Designing a nanobody against RuvC

The target is the crossover junction endodeoxyribonuclease RuvC from the Parcubacteria group.

Target sequence: MTILGIDPGTTRLGYAVVGGTRQHPVLLESGVIGNVRLAPAARLKAIYTELTLILSSAKPDAVAVEKVFFSKNTKTAMSIAEARGVILLTAAMAGHRVYEYAPQEIKIALTGIGNAGKAQVAGMVSALLHLTKPTYWDDESDAMAIAITGLVLEHDTNYKRSSV

Starting nanobody, numbered sequentially along its chain: EVQLQASGGGLVQAGGSLRLSCAASRSLSSFLAVGWYRQAPGKQRELVASITYGGFTNYPDSVKGRFAISRDNAENTVYLQMNSLKPEDTAVYYCNTIDFDMREFWGQGTQVTVSS

Co-folded model of the target and the binder:
């Protein structure tokens, strides 16, 4: 099973394609898309274009995205919501199912702890995927965590999550 | 529903060891994570150890290196090995599970008392 995880909550969108089983996940590809130096509309177009290429080449079984909770910083929240809208649309147009996960669900899936810190989650990502360079993968590390969450939760025979 | 039964508590001298057990009414493979929490009088319940479905463990610094969580899928039982016990480890210990639907289940506690 192959999951594309996307983290729209930073200056760039991190993505990761993770395959294998929840016991033995494998990182197939990762990177960043959506150059923040572009004007807003051009950035959204770049996200669409780059994500379309990733979807066509990786052909994941599902796309996983972090749920957004807007309690602070309205400008950042709007930018994240716009990018998420493009991600959802692009996946839907390509016929891919999208799953959304709350930050707490991601933490539990990676660490078993709902209030885990960023370092704990990143450490588990590195351990599960056997990464050798964890310090330079901040944007991609969050996307890897999201992809692993999809792999974990979508392989449970009793699991029934809503998709968008 | 899930039933969890914790056992193995008791009185032990500082520096001693105890092994707690938590028997589950359902296969351990149906849980995303299993953990041990403790609550001392007048304190909030705190995590002591957790183990995920993949066998990865997490510990707070206060017990790291002294406590070890493990599981036996054949017996549907989770263990907490507690070594080098200190008086501050005195608490009621609870086992907890989280399934893949993110539902939490709690066992009844077992008392651990560490005397100096």
């Amino acid at each position: 099973m192959t999951i594309l995880g996307i983290d729209p909550g930073t200056t760039r969108l991190g993505y990761a394609v993770v395959g294998g089983t929840r016991q033995h996940p494998v990182l197939l590809e990762s990177g960043v898309i959506g150059n923040v130096r572009l004007a807003p509309a051009a950035r959204l177009k770049a996200i669409y274009t780059e994500l379309t290429l990733i979807l066509s080449s990786a052909k994941p079984d599902a796309v996983a995205v972090e749920k957004v909770f807007f309690s602070k910083n309205t400008k950042t929240a709007m930018s994240i919501a716009e990018a998420r809208g493009v991600i959802l649309l692009t996946a839907a147009m390509a016929g891919h199912r999208v799953y959304e996960y709350a930050p707490q669900e991601i933490k539990i899936a990676l660490t078993g702890i709902g209030n885990a810190g960023k370092a704990q989650v990143a450490g588990m990502v590195s351990a599960l995927l056997h990464l050798t360079k964890p310090t330079y993968w901040d944007d991609e590390s969050d996307a890897m965590a999201i992809a692993i969450t999809g792999l974990v939760l979508e392989h449970d025979t009793n699991y029934k999550r809503s998709s968008v | 529903e899930v039933q969890l039964q914790a056992s193995g508590g008791g009185l032990v001298q500082a520096g001693g060891s105890l092994r707690l057990s938590c028997a589950a009414s359902r296969s351990l493979s149906s849980f995303l994570a299993v953990g041990w929490y403790r609550q001392a009088p007048g304190k909030q319940r705190e995590l002591v150890a957790s183990i995920t479905y993949g066998g990865f463990t997490n510990y707070p610094d206060s017990v790291k290196g002294r406590f070890a969580i493990s599981r036996d899928n054949a017996e549907n039982t989770v263990y907490l090995q507690m070594n080098s016990l200190k008086p501050e480890d005195t608490a009621v210990y609870y086992c907890n599970t989280i399934d893949f639907d993110m539902r939490e289940f709690w066992g009844q506690g077992t008392q651990v008392t560490v005397s100096s």

Every structure and binding outcome here comes from computer modelling, and none has been measured.

We begin in the nanobody's CDR2 with Gly54 to Phe, where the glycine has no steady hold on the target. The design ranks higher and becomes the parent, our running best. The new ring rests on target Leu128, taking that contact over from binder Phe56, and probably covers a greasy surface that glycine could not.

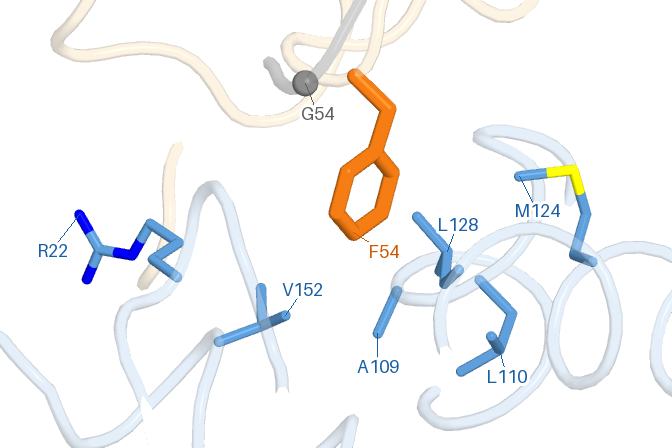
Gly54 to Phe near target Leu128, with the old side chain gray, the new one orange and target residues blue. Each close-up shows one of several predicted models, with close polar atoms joined by dashes; some don't hold up in repeat predictions, and the text doesn't count them.

The second trial combines Phe56 to Asn in CDR2 with Ile98 to Gly in CDR3. The old side chains lie against target Met124 and Ile108, respectively. The calculation strongly disfavors the pair, and we keep the parent. No reliable binding arrangement emerges. Lost hydrophobic packing is a plausible cause, but we cannot blame either edit alone.

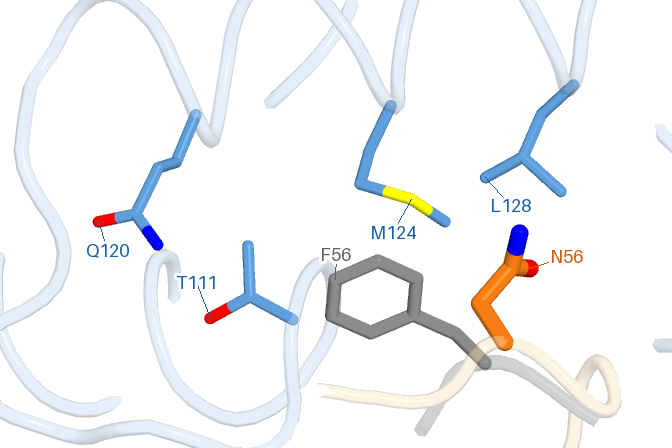
Phe56 to Asn, beside target Met124 and Leu128.

Next comes Phe100 to Asp, replacing a CDR3 ring that leans on target Arg22 and Val152. This ranks lower and is set aside. The aspartate hydrogen-bonds to target His155, which in this setting seems poor compensation for the ring's packing.

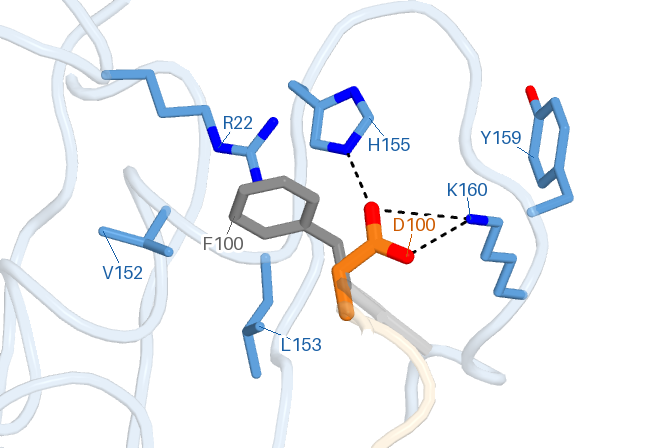
Phe100 to Asp, with target Arg22, Val152 and His155.

Now Phe100 to Asp is joined by Tyr53 to Leu. The CDR2 tyrosine hydrogen-bonds to the backbone of target Arg22 and touches Arg22, Gln23 and Val152. The pair is predicted to strengthen binding, and both edits enter the parent. Leu53 stays against Arg22 and Gln23, while Asp100 forms a salt bridge with Arg22 and meets target Leu153. Only the leucine distinguishes this from the previous trial, so perhaps its smaller size lets the opposite charges pair up.

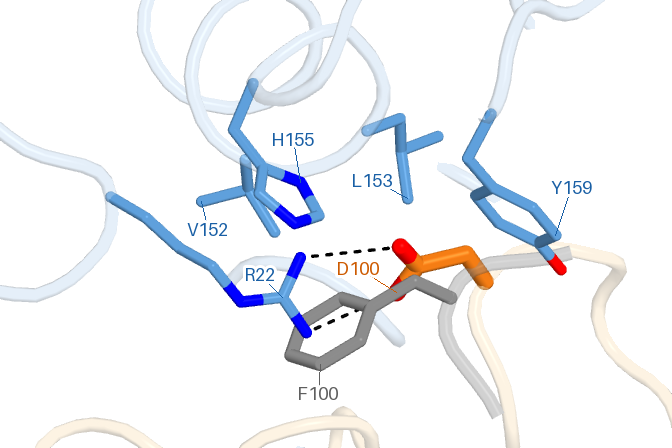
Phe100 to Asp, with target Arg22 and Leu153.

The fifth trial makes two CDR2 edits, Phe54 to Asn and Asn58 to Leu. The ring sits among target Gln23, Leu110, Leu128 and Val152, and Asn58 touches target Ile113. The result ranks far lower, so the parent stands. Asn54 hydrogen-bonds to the target backbone at Arg22 and Gln23 but loses Leu110 and Val152, while Leu58 adds target Thr111. The new bonds may not repay the lost hydrophobic cover, though the edits are not separated.

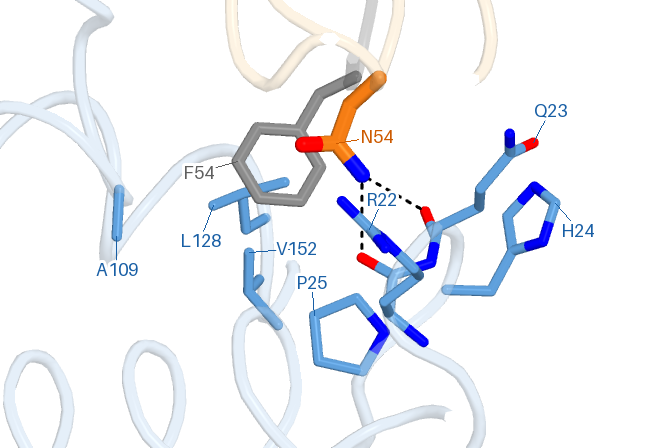
Phe54 to Asn, among target Arg22, Gln23, Leu128 and Val152.

We then try Phe31 to Trp in CDR1 with Phe56 to Leu. Phe31 only grazes target Arg22, whereas Phe56 now spans target Met124, Ala127 and Leu128. The combination is disfavored by the calculation and dropped. Trp31 finds no lasting partner, Leu56 loses Ala127, and binder Asp100 leaves target Leu153. Which change matters is unclear.

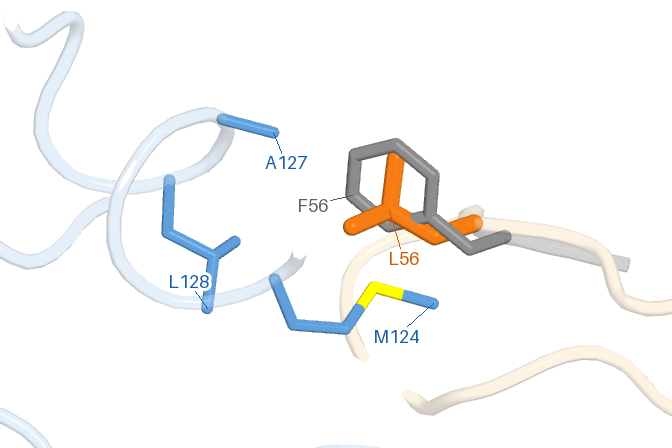
Phe56 to Leu, facing target Met124, Ala127 and Leu128.

In CDR3, Met102 to Phe alters a side chain nestled against target Glu105, Ile108 and Leu153. The calculation favors it, and we carry it forward. The phenylalanine has the same neighbors, so the gain probably comes from a broad, rigid ring filling the space better than a flexible chain.

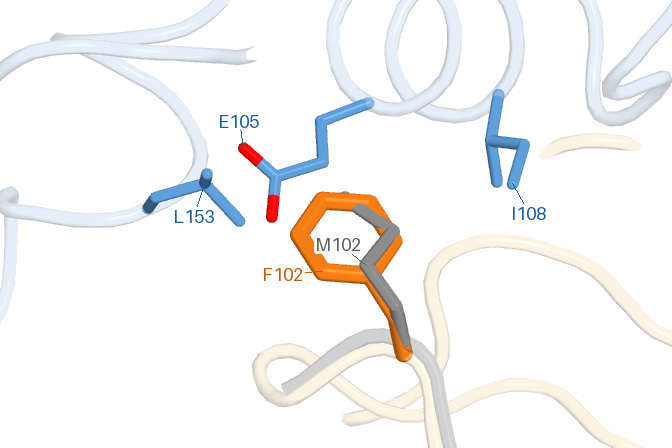
Met102 to Phe, among target Glu105, Ile108 and Leu153.

The eighth trial pairs Leu32 to Gln in CDR1 with Asp100 to Phe. Leu32 touches target Leu153, as does Asp100, which also holds the Arg22 salt bridge and a backbone hydrogen bond to target Arg161. Binding is predicted to weaken greatly, and neither edit stays. The nanobody shifts on the target, with Gln32 against target Ile108 and Phe100 lacking a stable contact. Losing a hydrophobic contact and a charge pair together may unseat it.

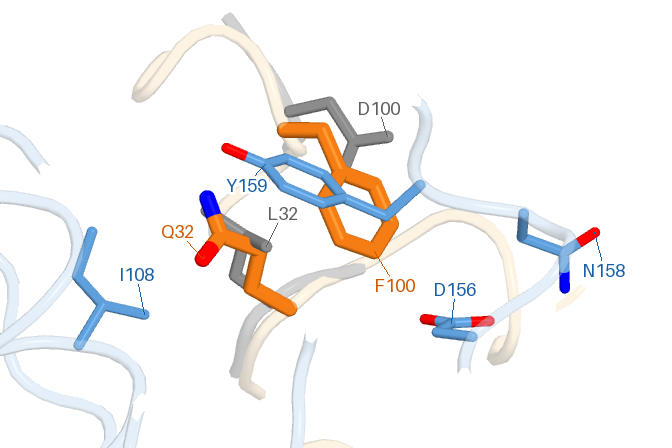
Asp100 to Phe and Leu32 to Gln near target Ile108 and Tyr159, with the old binder laid onto the new pose.

Glu104 to Asp shortens a CDR3 side chain that has no regular target partner. The ranking is essentially unchanged, and so the parent remains. The aspartate has no partner either, which likely explains the indifference.

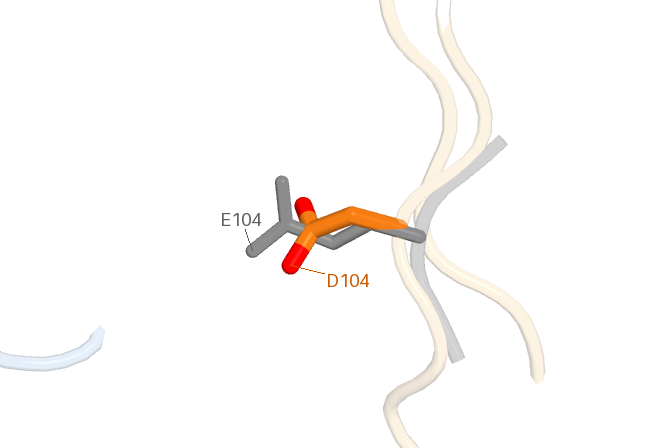
Glu104 to Asp, with no target residue near enough to draw.

Ser30 to Asp puts a negative charge in CDR1, where the serine just brushes target Arg22. The design ranks about level and is not adopted. The aspartate also only skims the arginine, so being near an opposite charge apparently is not enough.

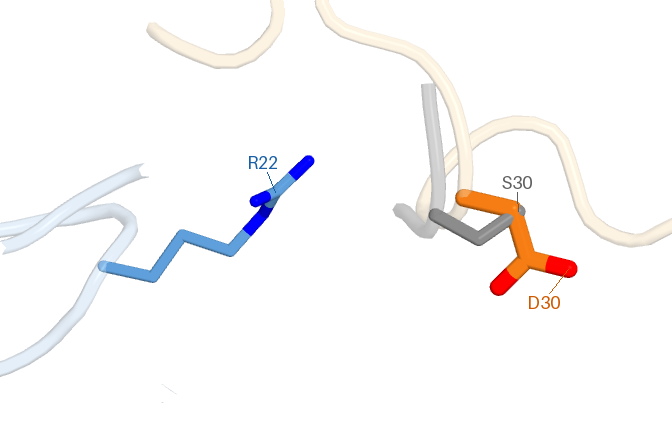
Ser30 to Asp, near target Arg22.

With Phe102 to His, we exchange the ring lying on target Glu105, Ile108 and Leu153. This is strongly disfavored, and the phenylalanine stays. Histidine keeps Glu105 and Ile108 but loses Leu153, suggesting that a smaller, more polar ring fits this largely hydrophobic spot poorly.

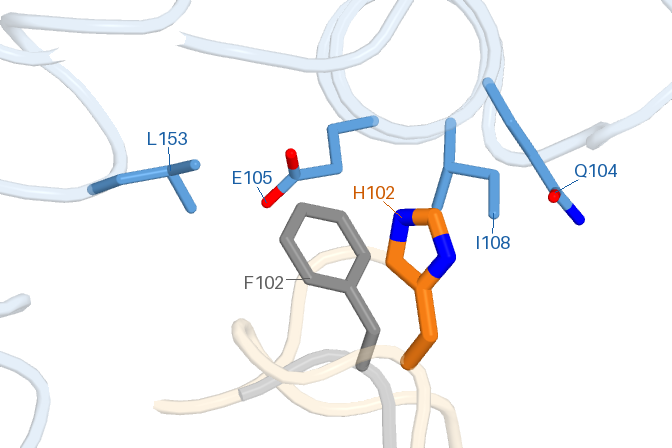
Phe102 to His, among target Glu105, Ile108 and Leu153.

The twelfth trial combines Phe56 to Val with Phe102 to Leu. The first ring covers target Met124, Ala127 and Leu128, and the second Glu105, Ile108 and Leu153. The design ranks much lower and is discarded. Val56 retains only Met124, and Leu102 lets go of Ile108. Both remain hydrophobic, so size or shape probably matters at one site or both.

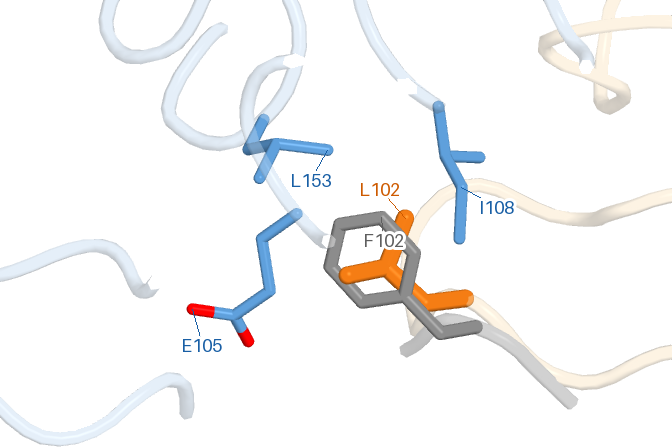
Phe102 to Leu, with target Glu105, Ile108 and Leu153.

Leu53 to Glu changes the CDR2 residue resting on target Arg22, Gln23 and Val152. It is predicted to weaken binding sharply, so we keep the leucine. The model cannot place this nanobody with confidence. Despite the nearby arginine, burying a charge against valine may be costly, and binder Asp100 already pairs with Arg22.

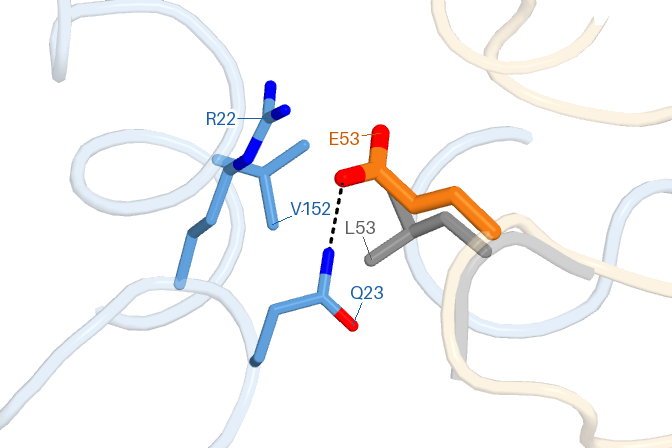
Leu53 to Glu, with target Arg22, Gln23 and Val152.

Phe56 to Ser, on its own, removes the ring from target Met124, Ala127 and Leu128. The calculation has little preference, and the parent is retained. Serine keeps Met124, and binder Phe54 now reaches it too, perhaps compensating. The ring at 56 therefore looks dispensable here, which hints that the companion edits drove the earlier losses, although those trials used other replacements.

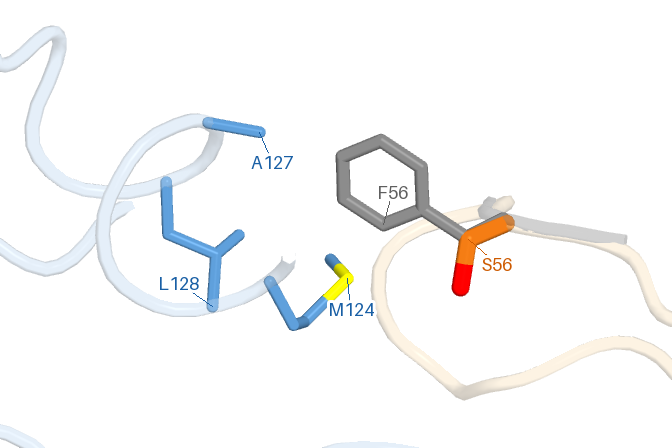
Phe56 to Ser, facing target Met124, Ala127 and Leu128.

The fifteenth trial brings Ala33 to Val in CDR1 and Asp101 to Phe in CDR3. Ala33 scarcely reaches target Gly112, while Asp101 hydrogen-bonds to target Tyr159 and forms a salt bridge with target Arg161. The pair ranks higher and gives us a new parent. Val33 settles against Gly112, Phe101 lies along target Lys160, and binder Leu32 regains target Ile108. Added packing seems to outweigh the lost polar links, though the credit cannot be divided.

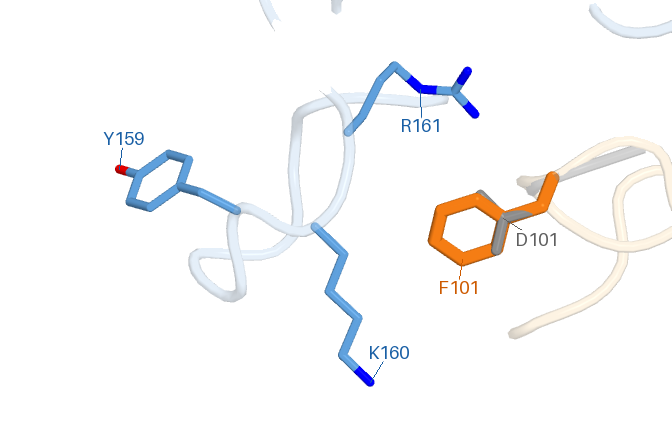
Asp101 to Phe, beside target Tyr159, Lys160 and Arg161.

On this parent we try Phe56 to Ser with Asp100 to Phe. Phe56 touches target Met124 and Ala127, and Asp100 engages target Arg22, Leu153 and Arg161. The calculation disfavors the pair, which we leave behind. Ser56 keeps only Met124, and Phe100 lies against target Arg22, Val152 and Leu153. The missing salt bridge is the likelier cause, since the serine was tolerated before.

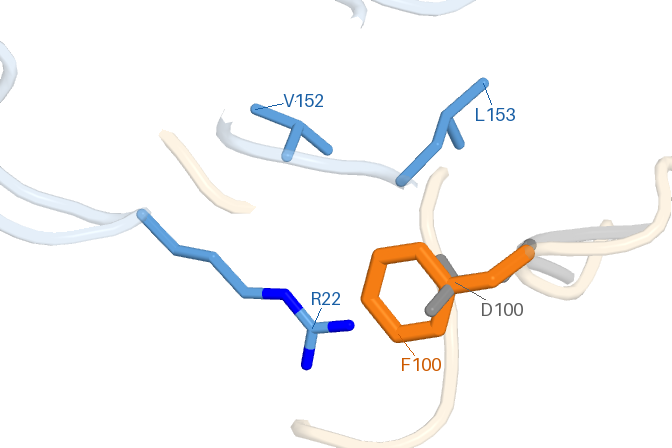
Asp100 to Phe, with target Arg22, Val152 and Leu153.

Back in CDR2, Thr52 to Asp accompanies Phe56 to Leu. Thr52 sits against target Thr111, and Phe56 against Met124 and Ala127. The design falls far down the ranking and is not kept. Asp52 makes only glancing contact with target Leu110, Thr111 and Gly112, while Leu56 touches Thr111 and Met124. A charge beside this uncharged stretch may be the trouble, but it is not tested alone.

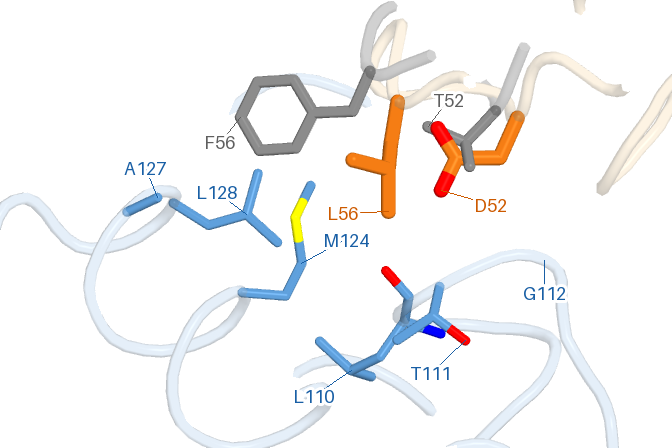
Thr52 to Asp and Phe56 to Leu, near target Thr111 and Met124.

Now Asp100 to Phe is made alone, replacing the partner of target Arg22, Leu153 and Arg161. It ranks lower, and the aspartate stays. The ring meets target Arg22, Val152 and Leu153, but the salt bridge is gone, as is the backbone hydrogen bond from binder Ser29 to Arg22. With Leu53 in place, polar links to this arginine appear more valuable than extra packing.

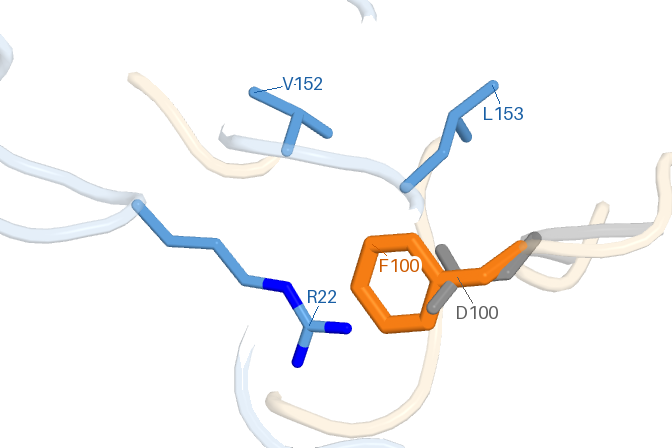
Asp100 to Phe, among target Arg22, Val152 and Leu153.

The best design overall comes from the fifteenth trial. It carries Ala33 to Val, Tyr53 to Leu, Gly54 to Phe, Phe100 to Asp, Asp101 to Phe and Met102 to Phe. It ranks far above the start, and its interface is predicted with confidence.

Final sequence: EVQLQASGGGLVQAGGSLRLSCAASRSLSSFLVVGWYRQAPGKQRELVASITLFGFTNYPDSVKGRFAISRDNAENTVYLQMNSLKPEDTAVYYCNTIDDFFREFWGQGTQVTVSS

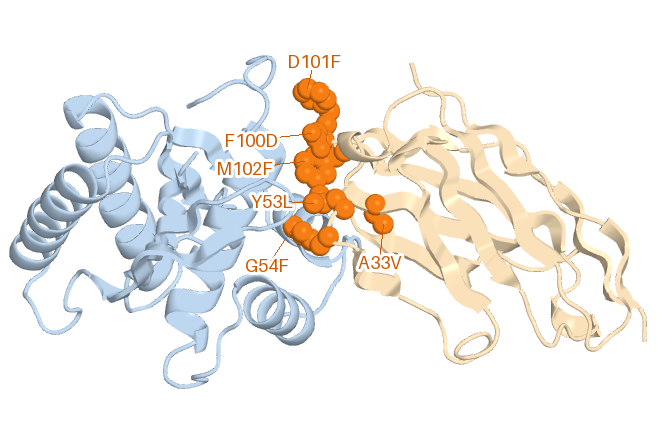
The final complex, with the target pale blue, the binder pale orange and the changed side chains as orange spheres.

So what does this target want? The predictions favor large hydrophobic rings at two binder positions: Phe54 among target Leu110, Leu128 and Val152, and Phe102 against target Glu105, Ile108 and Leu153. They also favor Asp100 pairing with target Arg22, provided it comes with Leu53 rather than the original tyrosine. Val33 and Phe101 are favored as a pair. Binder Leu32 and Ile98 on target Ile108, and Thr52 on target Thr111, offer further packing, though their separate worth is untested.

The calculations argue against glutamate at binder position 53, histidine at 102 and a return to phenylalanine at 100, and more tentatively against polar replacements at 32 and 54 or a charge at 52. They leave room for serine at 56 and aspartate at 30 or 104. The favored binder covers the target's hydrophobic surface closely and places a negative charge where it can actually pair with Arg22.